# Designing a minibinder against a bacterial DUF4313 domain-containing protein

The site on this bacterial DUF4313 domain-containing protein mixes exposed aromatic rings with acidic side chains and a stretch of serine and glycine. A binder has to cover the rings while leaving nearby polar groups with either a hydrogen-bonding partner or access to water.

Target sequence: MEEPKTLSYDWQYGREELFLRVDSYMSDDNLYIGLYHMEDGYPESFADLTVNLPFAPLGGINEAYIDHNFSKEKLRFIKQHKLGTIQPDTASSGYCIFQRVAFDLKKLAELDPEGTKRFMERNGIRQRDVPKQKQKKKQRLQRER

Starting design, an 87-residue minibinder: MEEAFRRVRTREELVDVIREELGKHGATVEVYTAPASDGSLQQYLVLRLEDVQMTYIFDGSPETGERAVRQFLRAVRYAERARRARQ

All structures and effects here come from comparing computed models of the complex, and none is measured. Each variant is made from the current lead, initially the starting design, and compared with it. Substitutions always refer to the binder.

## R74A

R74A, in binder helix 3, is predicted to be tolerated. The arginine hydrogen-bonds to target H37, forms a salt bridge with target E44 and lies against target F46, whereas alanine makes no lasting contact. These interactions apparently add little net benefit here, perhaps because water serves the charged groups about as well. The current lead stays.

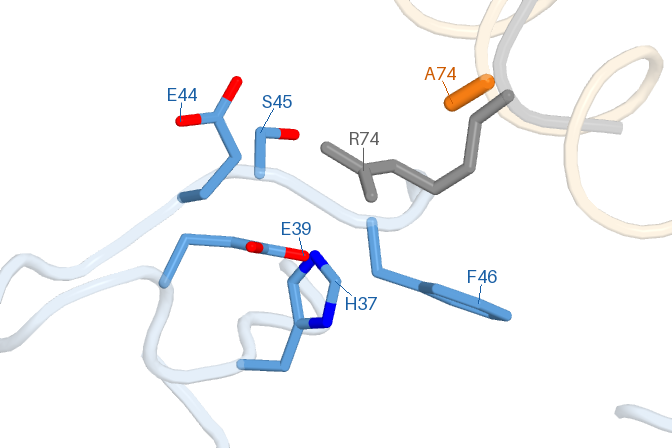
R74A beside target H37, E39, E44, S45 and F46, with the old side chain gray, the new one orange and target residues blue. These views use one predicted model apiece and draw its polar contacts as dashes; the text goes by what most predictions agree on, which may be fewer bonds.

## Y32W

With Y32W, in strand 1, computed binding is essentially unchanged. The binder's tyrosine rests against target Y95, but the larger tryptophan finds no stable partner. Elsewhere, binder Q42 gains contact with target F55, which may offset the loss. The substitution is not carried forward.

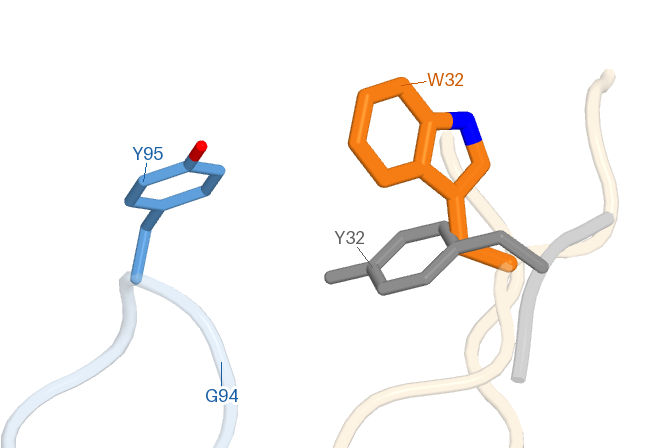
Binder substitution Y32W near target G94 and Y95.

## R67Q+A75M+A79S

Computed binding goes down with R67Q+A75M+A79S, all in helix 3. Glutamine at 67 loses the arginine's hydrogen bond to target Y32 and its salt bridge with target D48. Methionine at 75 keeps contact with target F70 and adds target W11, while serine at 79 touches target Y13 as alanine does. The lost arginine contacts are a plausible cause, though no substitution is isolated. None is kept.

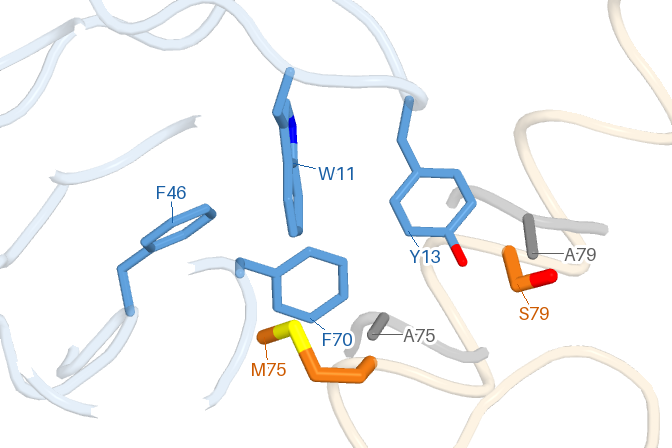
A75M and A79S with target W11, Y13, F46 and F70.

## M54T+Y56R+Y78V

The combination M54T+Y56R+Y78V is predicted to be damaging. In strand 3, threonine at 54 keeps the methionine's contact with target N69 but loses target F70. Position 56, where tyrosine only grazes target N69, gains a salt bridge with target D48. In helix 3, tyrosine at 78 spans target W11, Y13, E16 and F46, while valine reaches only W11. The shorter side chains probably give up more aromatic contact than the new charge pair repays, and the starting design remains the current lead.

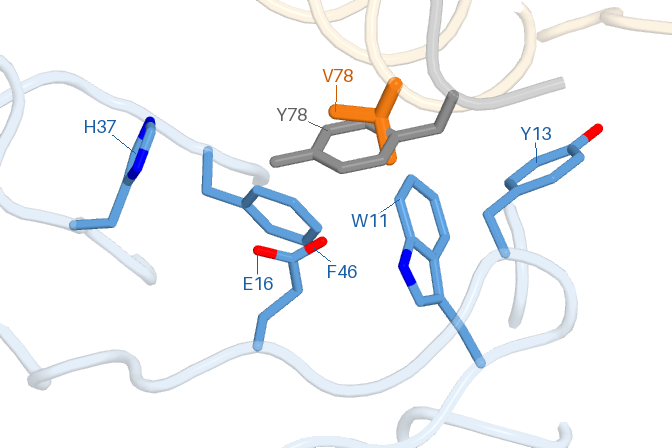
Y78V among target W11, Y13, E16, H37 and F46.

## Y78R

With Y78R alone, computed binding goes up. Arginine still lies along target W11, Y13 and E16. It loses target F46 but adds a salt bridge with target E16 and a hydrogen bond to target H37. Its hydrocarbon stem and charged tip seem to suit a patch where rings sit next to an acid. This variant becomes the current lead.

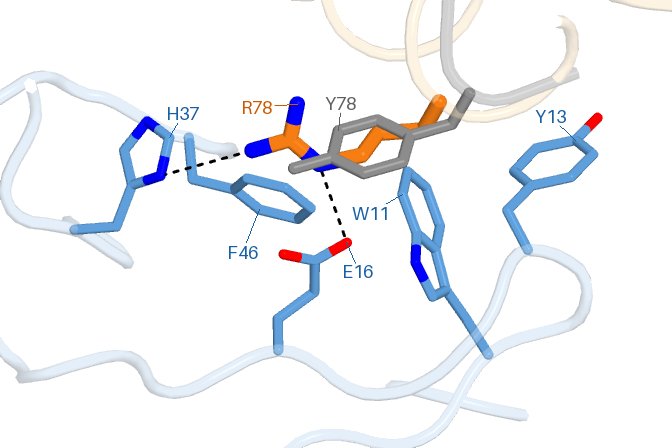
Y78R with target W11, Y13, E16, H37 and F46.

## R78W

R78W is predicted to be severely damaging. Tryptophan touches target W11, E16, H37 and F46, but loses target Y13 along with the arginine's salt bridge and hydrogen bond. Nearby, binder Q71 loses its hydrogen bond to target S45, and binder R74 leaves target H37 while gaining contact with S45. The bulky ring may cover polar groups without satisfying them. The current lead keeps R78.

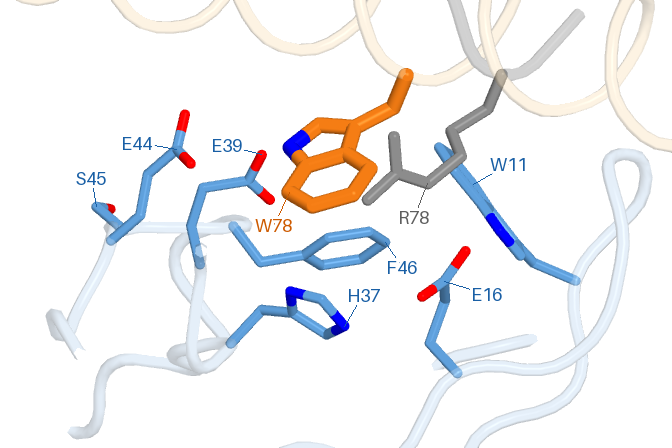
R78W with target W11, E16, H37, S45, F46 and their neighbours.

## M54Q

Computed binding goes down sharply with M54Q, in strand 3. Glutamine touches target N69 and F70 just as methionine does, so the contacts alone do not explain the drop. A likely reason is that a polar amide is costly to bury against a phenylalanine ring, whereas methionine's thioether sits there readily. Methionine stays.

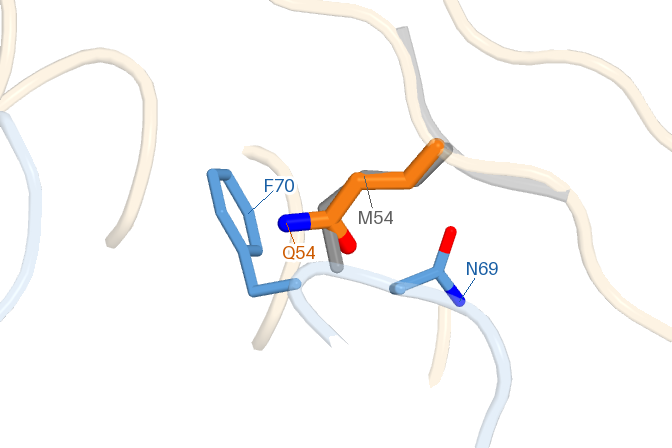
M54Q next to target N69 and F70.

## Y44N+M54T+Q71K

Together, Y44N+M54T+Q71K are predicted to be highly damaging. In strand 2, asparagine at 44 hydrogen-bonds to target S93 but lacks the tyrosine's contacts with target G94. Threonine at 54 again loses target F70. In helix 3, lysine at 71 forms a salt bridge with target D48, replacing glutamine's hydrogen bonds to target S45 and D48 and its contacts with target F46 and A47.

The binder also shifts on the target, and its R74 separates from target H37 and E39. The cause cannot be assigned to one position, and the current lead is unchanged.

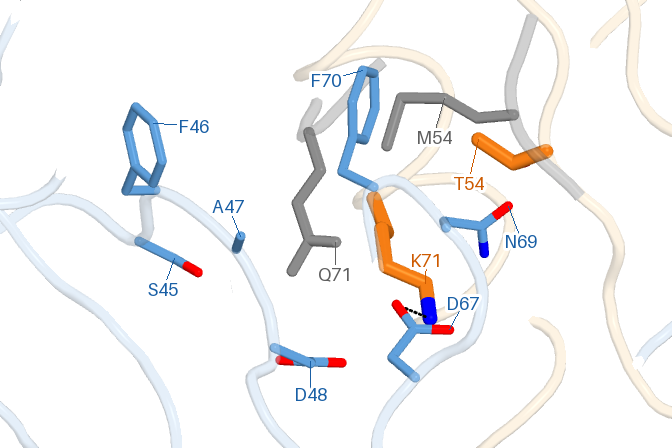
Q71K and M54T with target S45, F46, A47, D48, N69 and F70.

## D38I+A75M+R78Y

For D38I+A75M+R78Y, computed binding goes down by a wide margin. Isoleucine at loop position 38 touches target F55, as aspartate does. Methionine at 75 extends from target W11 to F46 and F70. Tyrosine at 78 keeps a hydrogen bond to target H37 but loses target Y13 and the salt bridge with target E16. That loss, or crowding between binder M75 and Y78, may contribute, but the effects cannot be separated. The variant is set aside.

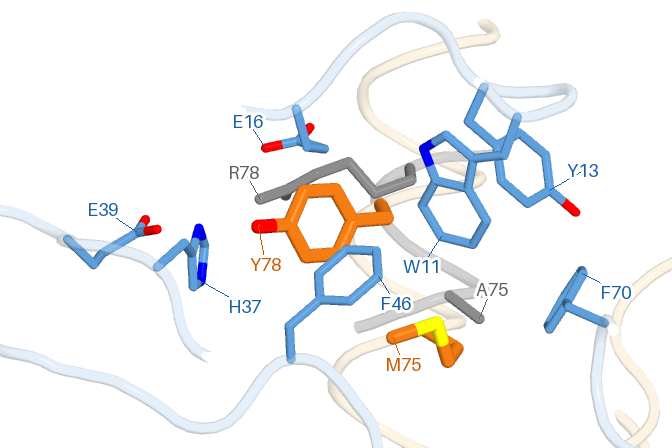
R78Y and A75M with target W11, Y13, E16, H37, F46 and F70.

## Y44H

Y44H, in strand 2, is predicted to be advantageous. Histidine gives up the tyrosine's contacts with target G94 and hydrogen-bonds to both the side chain and backbone of target S93. Binder Y32 and S37 gain hydrogen bonds to the backbone of target Y95 and S92, respectively, although helix 3 loses some contacts. The smaller polar ring may let this edge of the binder settle more closely. The current lead now carries Y44H+Y78R.

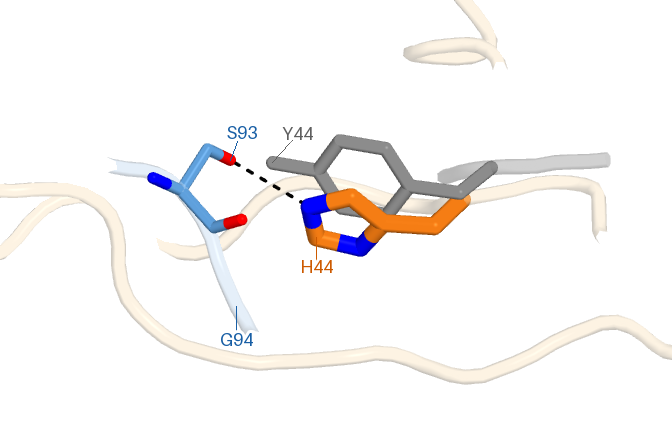
Y44H beside target S93 and G94.

## Y32R+R74D+R81F

Y32R+R74D+R81F is predicted to be very damaging. The variant cannot be placed reliably on the target, so its contacts are unknown. In the current lead, binder Y32 engages target Y95, binder R74 forms salt bridges with target E39 and E44, and binder R81 pairs with target E16. Removing both arginines and placing an aspartate near those acids could turn attraction into repulsion, though this remains an inference. None of the substitutions is kept.

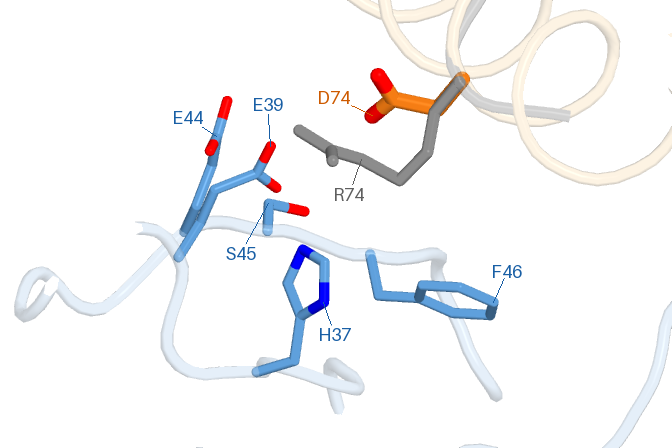
R74D, with the variant laid onto the earlier design's pose, near target H37, E39, E44, S45 and F46.

## F58N+V76A+R78Y

With F58N+V76A+R78Y, computed binding goes up. Neither loop position 58 nor helix 3 position 76 makes lasting target contact, before or after. Tyrosine at 78 keeps target W11 and Y13, adds target F46 and loses the bond to target H37. It also replaces the salt bridge to target E16 with a hydrogen bond, which the earlier tyrosines at this position lack.

Because arginine outperforms tyrosine in the starting design, the preference probably depends on the rest of the binder. F58N and V76A might alter how the helix sits, but no substitution earns the credit alone. All three join Y44H in the current lead.

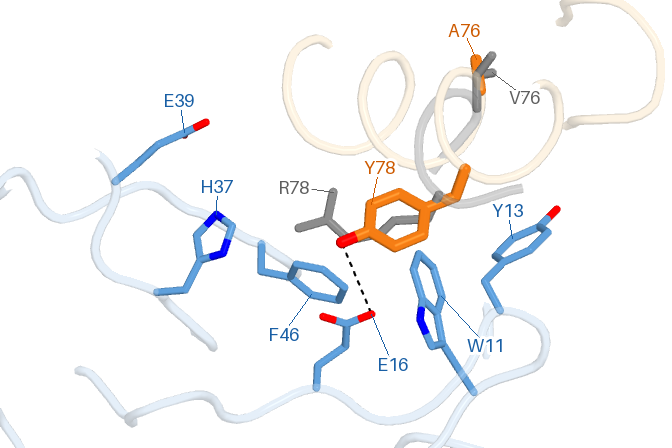
R78Y and V76A with target W11, Y13, E16, H37, E39 and F46.

## T64K

T64K, in helix 3, is predicted to be damaging. Threonine only brushes target Y25, and lysine finds no regular partner. Binder R67 no longer lies against target Y32, while binder Y32 and H44 regain backbone hydrogen bonds to target Y95 and S93. These mixed changes give no clear explanation. Threonine is retained.

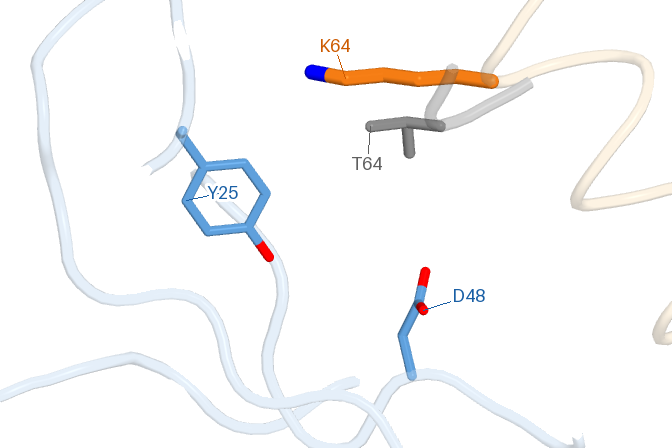
T64K near target Y25 and D48.

## D38L

Computed binding holds steady with the loop substitution D38L. Aspartate rests against target F55, whereas leucine only skims target F55 and P57. Binder S37 and S40 pick up contact with that phenylalanine, while contacts of binder S37 with target S92 and binder T55 with target C96 are lost. The gains and losses appear to balance, and the current lead keeps D38.

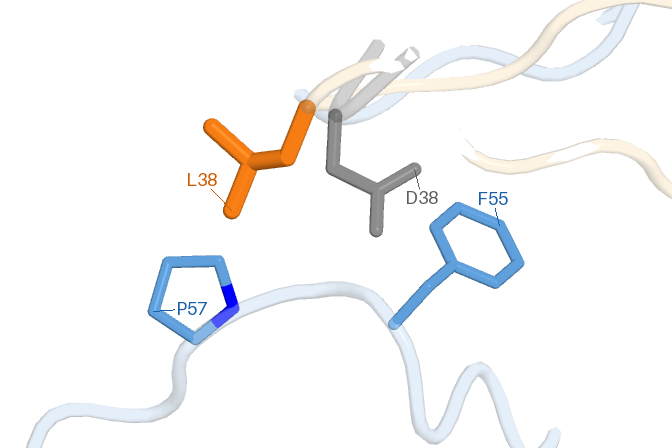
D38L beside target F55 and P57.

## A34L+D38M+R67M

Computed binding goes down for A34L+D38M+R67M. Leucine at 34, in strand 1, meets target G94 more fully than alanine does, and position 38 trades target F55 for P57. Methionine at 67 still touches target Y32 but cannot supply the arginine's hydrogen bond to it or the salt bridge with target D48. This echoes the variant containing R67Q and suggests that the charge matters, although neither variant isolates it. The current lead stands.

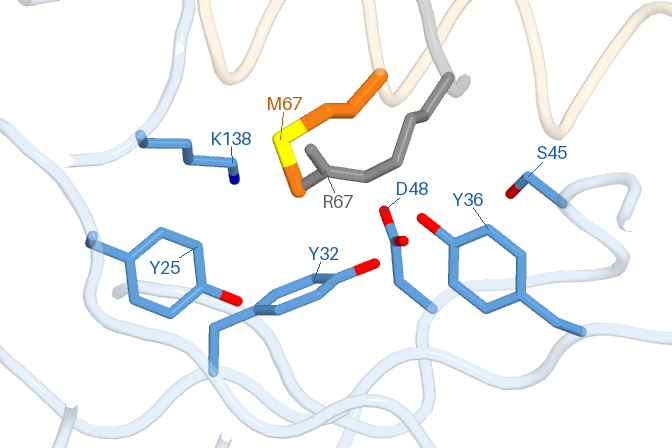
R67M with target Y25, Y32, Y36, S45 and D48.

## V8A

V8A, in a loop, is predicted to be tolerated. Neither side chain has a persistent contact with the target, which fits the lack of effect. Binder H44 regains its hydrogen bond to the backbone of target S93 without evident benefit, and the substitution is not kept.

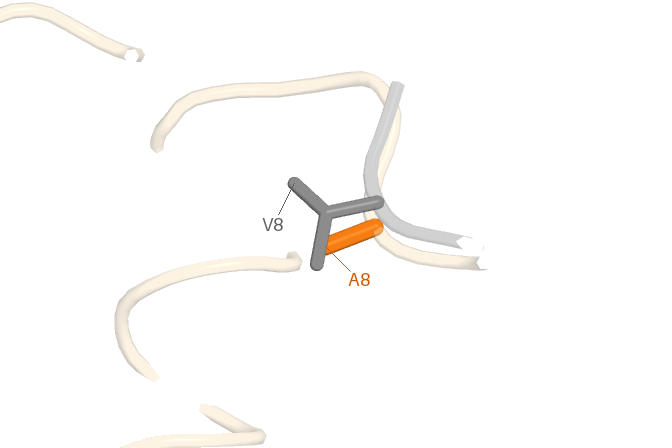
V8A, with no target residue close enough to be drawn.

## The final design

The best design overall is the one reached with F58N+V76A+R78Y. It differs from the start by Y44H+F58N+V76A, since position 78 returns to tyrosine. Its computed binding is far above that of the starting design, and its interface is predicted with confidence.

Final sequence: MEEAFRRVRTREELVDVIREELGKHGATVEVYTAPASDGSLQQHLVLRLEDVQMTYINDGSPETGERAVRQFLRAARYAERARRARQ

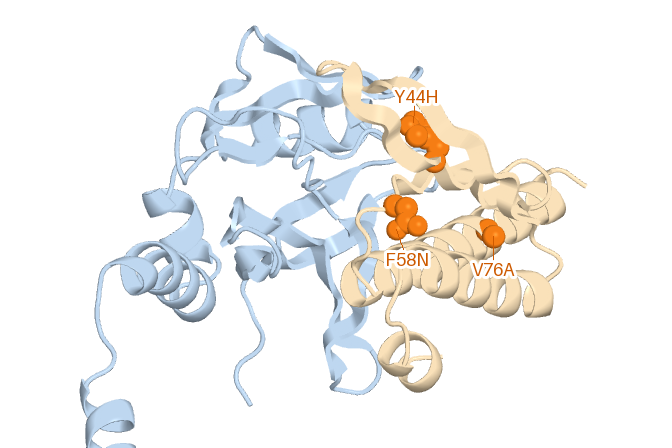
The whole final complex, with the target pale blue, the binder pale orange and the side chains that differ from the start as orange spheres.

## What this target wants from a binder

The predictions favor a binder that combines backbone hydrogen bonds with a helix laid across the aromatic and acidic surface. The backbones of binder P35, S37 and T55 bond to target G94, S92 and N69, respectively. Around these, single substitutions favor histidine over tyrosine at binder position 44, facing target S93, and strongly favor nonpolar methionine over glutamine at 54, facing target F70.

On helix 3, the predictions favor a side chain at 78 that covers target W11 and Y13 while making a polar bond to target E16. Arginine or tyrosine can do this, depending on the surrounding sequence. Less directly, combined substitutions support keeping binder R67 and Q71 as polar partners for target D48, and a small alanine at 75. Binder positions 8, 32, 38 and 74 each tolerate the single substitution tried there, even though R74 looks well connected.

The predictions argue against tryptophan at 78, glutamine at 54 and lysine at 64. With less certainty, they also disfavor short side chains at 54 or 78, methionine at 75, loss of the positive charge at 67, and an acid at 74 facing the target's glutamates.